# Designing a minibinder against a bacterial carbonic anhydrase/acetyltransferase

The surface covered by the binder combined two parts of the target, a bacterial protein annotated as a carbonic anhydrase/acetyltransferase. Strands and loops presented nonpolar side chains and several lysines, while the neighbouring helices mixed leucine and isoleucine with glutamates.

Target sequence: MNIHKTAFIHPLATAIGLVEMGPYSSLWPGTVVRADMNRIVLGKGVNIQDNSTLHTDSSRGITIGDYTLVGHNTMLHGCKIGRGCLIGIGSIVLDEAEIGDGAMITAGCMIRGGKKIPPGAMVIQKNGELKILEGKSKPILSVAGCLEYIALSDRFRKGIFGPFTLEEEIEFQNQAKTVLKEMGIPFKE

Starting binder, 64 residues: RRRSRKKRILRQAFAEYFDGDDEFEDEIDEELDGMDDDELDELFEQLLENPEAFNVAARRFFIR

Modelled complex:
Amino acid sequence: MNIHKTAFIHPLATAIGLVEMGPYSSLWPGTVVRADMNRIVLGKGVNIQDNSTLHTDSSRGITIGDYTLVGHNTMLHGCKIGRGCLIGIGSIVLDEAEIGDGAMITAGCMIRGGKKIPPGAMVIQKNGELKILEGKSKPILSVAGCLEYIALSDRFRKGIFGPFTLEEEIEFQNQAKTVLKEMGIPFKE
Amino acid sequence: RRRSRKKRILRQAFAEYFDGDDEFEDEIDEELDGMDDDELDELFEQLLENPEAFNVAARRFFIR
């Protein structure tokens, strides 16, 4: 394993094998990152939220770009996810799927193997059908969520629990704009 | 009538946030219809007094 010193692995999360975690990345309770057959690489500021599973086979690993939020109860298998993305709660992303930078996969989507989601797309699923809305993502929310989780991991180390204030939430969004500009990911202010 | 007016103003604000895309109209209506009076009042106050706070509230369409 190659885990950056600033990464946060909750004691109830499990990481096995060829795992790489960048600065300020985090794993949350019940998450399993099992890189036993291939490499799983998490970029800077990535969070993998509660009860998510990351796994591969021998032929393809997983890469997740900087400042991507992976929501609770997700299943990621052998896929490539770009920077500044959001993978909504309960979504499934299968082998050889590619999620472009800044794309947002809303809750409960099934991204079947080999699917290519354009950068900046908003993906919804209604009645079992994916709809890909090109250029409609809101990556400020994705990156702000990542910044919030970085702050949350610091609170966890200190044993501090409770809500973030509205002012703190606004500051996460303002910081997210700076991060997106530095990454060169387009967003609407 | 006051509740109805607040919903109309909020609906328009969310519609503008989504660039008027029809794909989100049902989600916007469903979210607003599910709010009690206290939730509507809080969200409406955020829109009027602190527009940046409105963007925080909009995340409910993606992480709930």

All structures and effects on binding here came from prediction, so they are plausible estimates rather than measurements. Each mutant was built on the best design so far, called the current lead, and compared with it. Mutations always refer to the binder.

## 1. E23D/A53L/F62L

These mutations shortened an acid in helix 2, and enlarged an alanine and removed an aromatic ring in helix 4. The starting design could not be placed reliably on the target, so the old residues had no known partners. The mutant ranked lower. Its position was just as uncertain, leaving no contacts to explain the result.

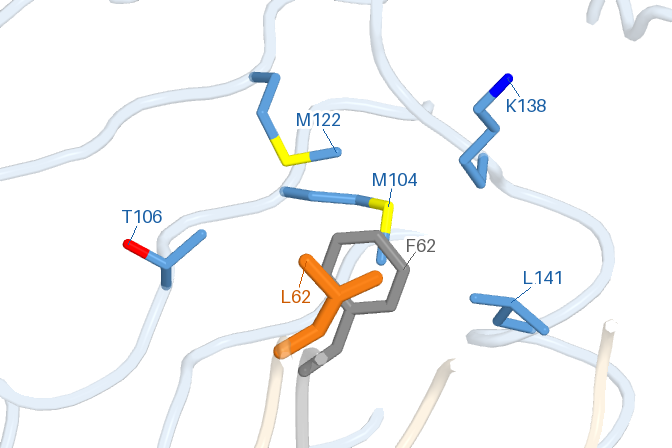
F62L near target M104, T106 and M122, with the old side chain gray, the new one orange and target residues blue. Only one of the repeated predictions is pictured each time, with dashes for its possible hydrogen bonds; some don't hold up in repeat predictions, and the text doesn't count them.

## 2. R59D

A long, positive side chain in helix 4, with no established contacts, became short and negative. Predicted binding was reduced. The mutant also lacked a defined binding mode, but this single mutation suggested that aspartate suited position 59 less well than arginine.

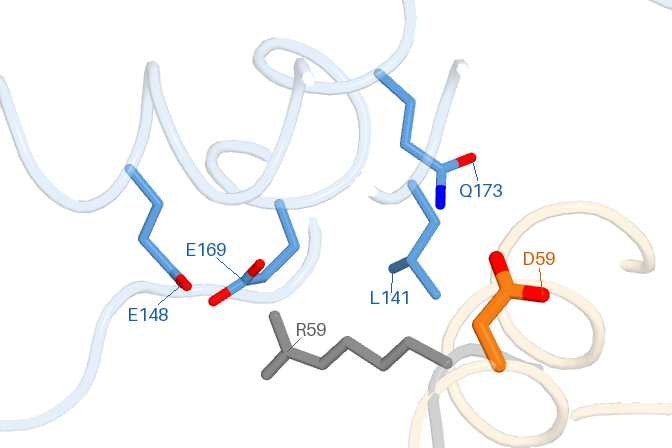
R59D with target L141, E148, E169 and Q173.

## 3. N55V/R59W

Two polar residues in helix 4, neither with a known partner, gave way to hydrophobic ones. The modelled interaction got weaker. The added nonpolar surface produced no dependable placement, and the two effects could not be separated.

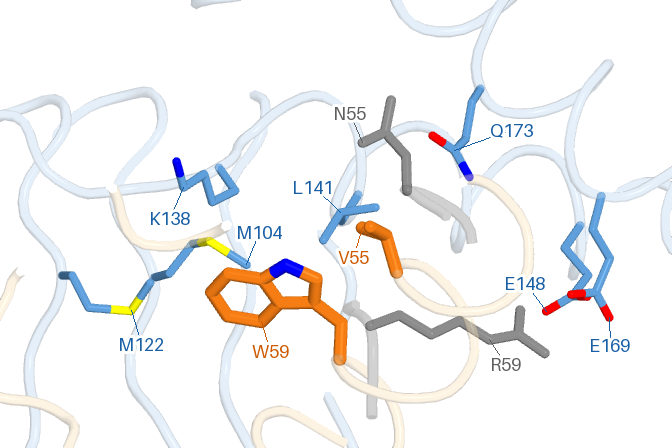
N55V/R59W with target residues including L141, E148, E169 and Q173.

## 4. Y17W/A58I/F62I

This mutant enlarged an aromatic residue in helix 1 and put two branched side chains into helix 4, again at positions without assignable contacts. The combination was predicted to be damaging. With no trustworthy complex to inspect, the cause was unclear, and the starting design remained the current lead.

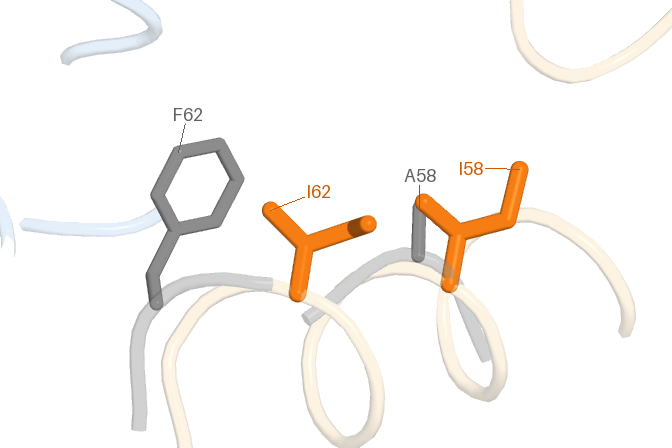
A58I/F62I, with the old binder laid onto the new pose and no target residue close enough to draw.

## 5. E27F/M35L/R60K

An acid in helix 2 became aromatic, alongside conservative swaps in a loop and helix 4. None of the old residues had a defined partner. Predicted binding was greatly improved, and this mutant became the current lead.

The binder now had a well-defined position. Its F27 lay against target T106 and I124, its K60 formed a salt bridge with target E169, and its L35 made no consistent contact. Covering a largely nonpolar patch with a ring instead of a charge was a plausible source of the gain, although E27F was never tested alone.

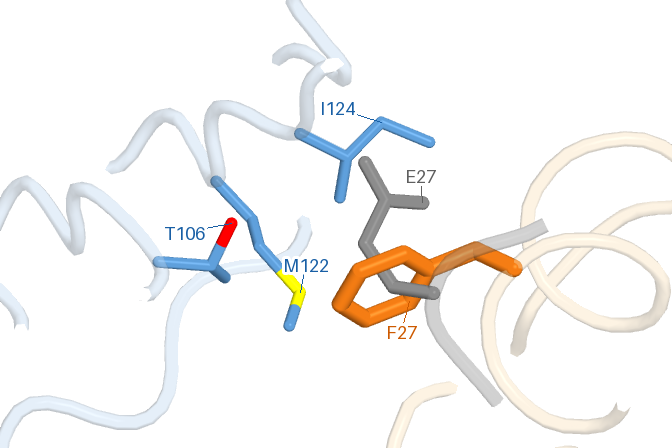
E27F with target T106, M122 and I124, the old binder laid onto the new pose.

## 6. Y17R/E52K/K60R

In the current lead, binder Y17 rested on target K138 and L141, with a backbone hydrogen bond to K138. Binder E52 touched target I170, and binder K60 paired with target E169. The modelled interface deteriorated sharply, and the binder lost its defined position. Arginine at 17 may have been repelled by the target lysine, but the charge reversal at 52 or the return to arginine at 60 could also have contributed.

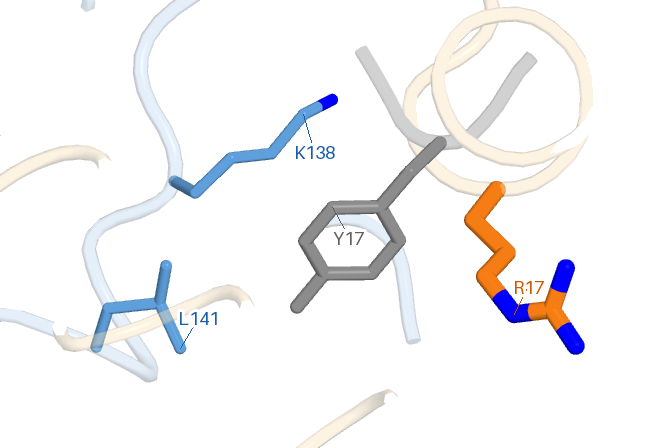
Y17R with target K138 and L141.

## 7. N55D/A58G

Both positions lay in helix 4 at the edge of the interface, where N55 grazed target L141 and Q173, and A58 grazed target L141. This mutant ranked far lower and could not be placed with confidence. Glycine tends to destabilize helices and aspartate is a poor neighbour for leucine, so either might have been responsible.

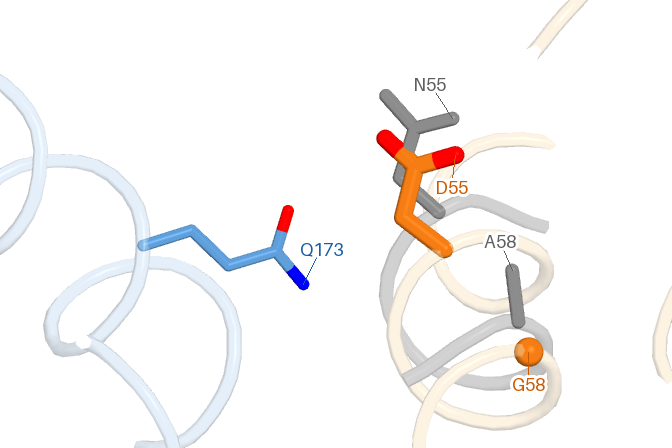
N55D/A58G with target Q173.

## 8. N55A

The asparagine that brushed target L141 and Q173 was trimmed to alanine. The modelled interaction got stronger, and N55A was carried forward.

Alanine kept the same light contacts, while others shifted. Binder F18 reached target L141, binder D19 switched its salt bridge from target K136 to K188, and binder E23 lost its bridge to target K131. Alanine favours helices more than asparagine does, so it may have steadied helix 4 or let it settle differently.

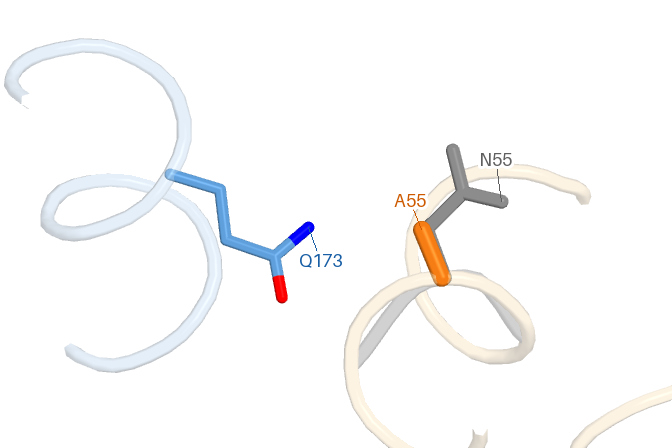
N55A with target Q173.

## 9. Y17R/E23Y/F27I

All three original binder residues sat on the target: Y17 on K138 and L141, E23 on K131 and L133, and F27 on T106 and I124. Predicted binding was severely reduced, with no reliable arrangement remaining. Losing two contacting rings probably cost more than a new tyrosine could supply. Y17R had now appeared in two steep declines, though never by itself.

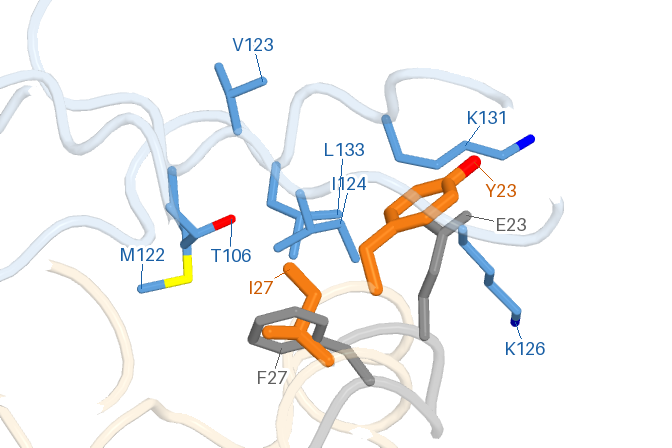
E23Y/F27I with target T106, I124, K131 and L133, the mutant laid onto the earlier design's pose.

## 10. V56A/A58D/R64E

Binder V56 nestled among target L166, E169 and I170. Binder A58 only skimmed target L141, as the terminal R64 did target H72 and I89. The mutations were predicted to be highly damaging, and the binding mode became uncertain. Shrinking V56 probably removed useful packing, while aspartate at 58 would have put a charge beside a leucine. The contribution of R64E was unknown.

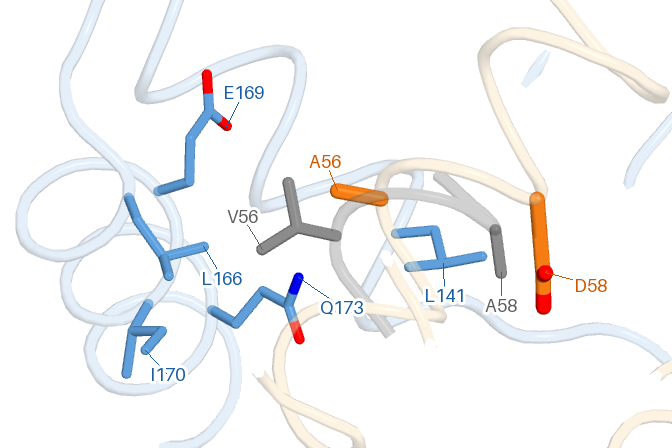
V56A/A58D with target L141, L166, E169, I170 and Q173.

## 11. E25L/F27E/A55N

Binder E25, in helix 2, had no lasting target contact. The other two mutations restored starting residues where F27 covered target T106 and I124, and A55 lightly met target L141 and Q173. The modelled interaction became much weaker, and the complex was no longer well defined. Since N55 had been compatible with a defined complex in mutant 5, F27E was the likelier cause, although E25L could not be excluded.

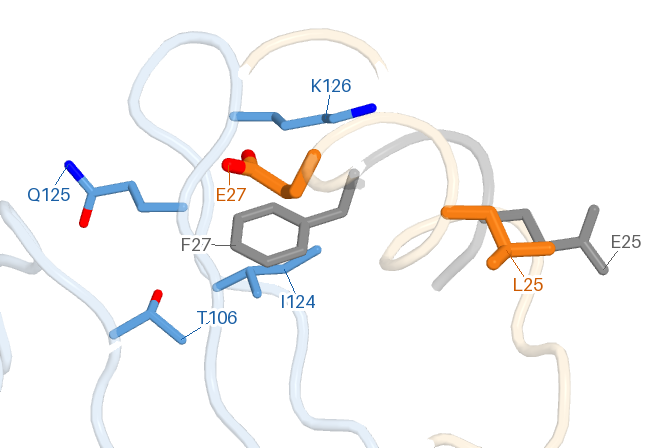
E25L/F27E with target T106, I124, Q125 and K126.

## 12. D33S/A58V

D33, in helix 2, made no persistent contact, while A58 just reached target L141. The pair was predicted to be advantageous, and both mutations entered the current lead.

Binder S33 still had no regular partner and V58 still only grazed the leucine, but binder K60 gained a salt bridge to target E148. A small adjustment of helix 4 might have helped, though neither mutation could be credited individually.

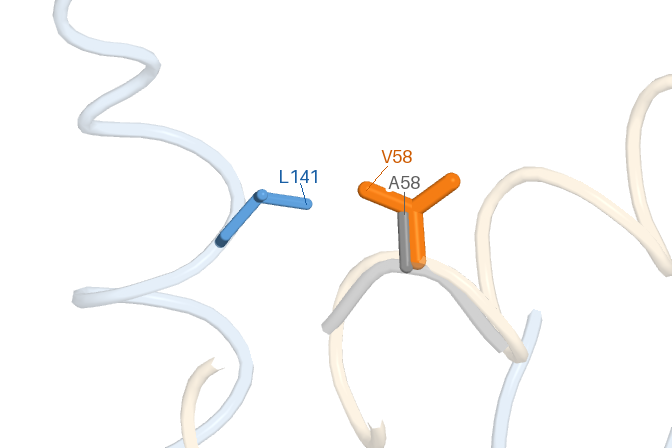
A58V with target L141.

## 13. R1M/R5E/Q46G

These mutations fell at the N terminus, in helix 1 and in helix 3, where none of the old residues consistently touched the target. The mutant ranked higher and became the current lead.

The new residues made no stable contacts either. Binder R59 lost its packing against target Q173, and binder K60 lost its bridge to target E148, so the contacts did not explain the gain. Reducing the crowded positive charge at the binder's N terminus may have helped its fold.

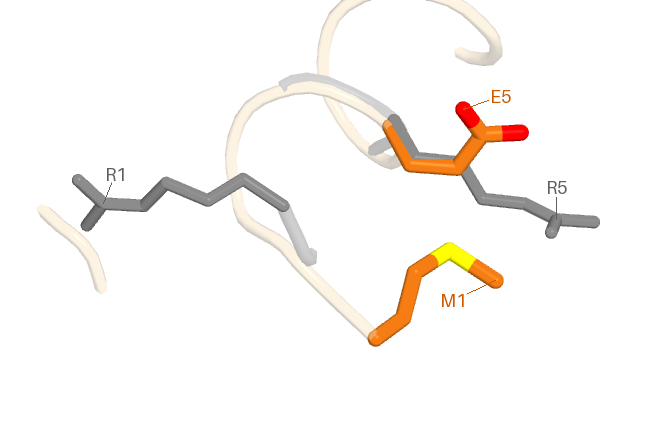
R1M/R5E, with the old binder laid onto the new pose and no target residue near enough to draw.

## 14. F27K/V58I/F62A

Binder F27 covered target T106 and I124, binder F62 lay across target M104, T106 and M122, and binder V58 brushed target L141. The modelled interface deteriorated badly, leaving no credible placement. Removing both rings probably stripped the cover from one continuous nonpolar patch, a larger change than the extra carbon at 58.

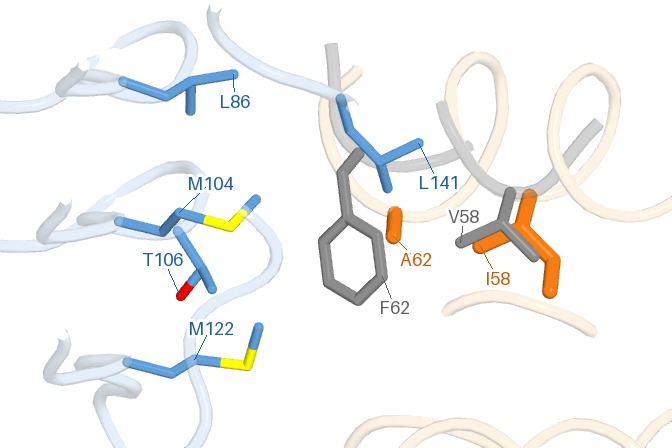
V58I/F62A with target L86, M104, T106, M122 and L141.

## 15. F18W/V58T/K60F

Binder F18 sat against target M122 and K138, binder V58 made marginal contact with target L141, and binder K60 formed a salt bridge with target E169. Predicted binding fell steeply, and the binder's position was unresolved. Phenylalanine could not have kept the salt bridge, tryptophan may have been too bulky, and threonine added polarity beside a leucine. Their separate effects were unknown.

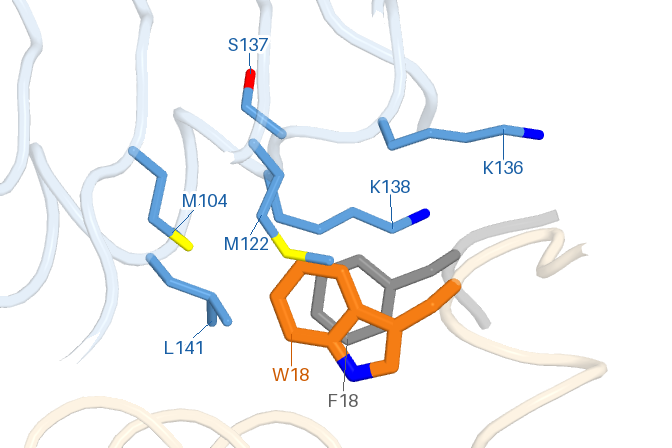
F18W with target M104, M122, K136, K138 and L141.

## What the predictions favoured at this target

The best design overall was mutant 13, which carried R1M/R5E/E27F/D33S/M35L/Q46G/N55A/A58V/R60K. It ranked far above the start and had a confidently predicted interface.

Final binder: MRRSEKKRILRQAFAEYFDGDDEFEDFIDEELSGLDDDELDELFEGLLENPEAFAVAVRKFFIR

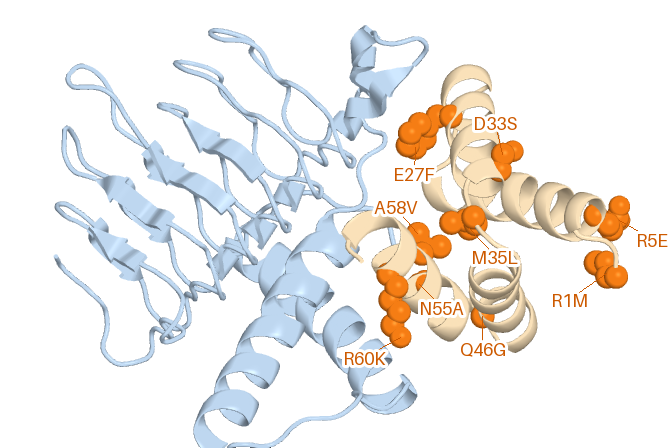
The final complex, with the target pale blue, the binder pale orange and side chains that differ from the start as orange spheres.

The predictions favoured aromatic cover for the target's strands and loops. Binder F27 and F62 shared the patch formed by target M104, T106, M122 and I124. Binder F18 and F24 also met target M122, while binder Y17 lay on target K138 and L141. Aliphatic residues completed the packing, with binder I63 on target L69 and L86, and binder A53 and V56 around target L166.

Complementary charges bordered this core. Binder R59 formed salt bridges with target E148 and E169 and a hydrogen bond with target Q173, which may explain the earlier result for R59D. Binder K60 also paired with target E169. Among the acids, binder D19 paired with target K136 and K188, and binder E23 with target K131.

At the rim, the predictions favoured small nonpolar residues: alanine at binder position 55 and, less certainly, valine at 58. They argued against replacing the contacting rings with charged or smaller side chains, shrinking V56, removing the positive charges at 59 and 60, or putting aspartate or glycine at the rim of helix 4. Only N55A and R59D were tested singly, so the other preferences rested on combined mutations and modelled contacts.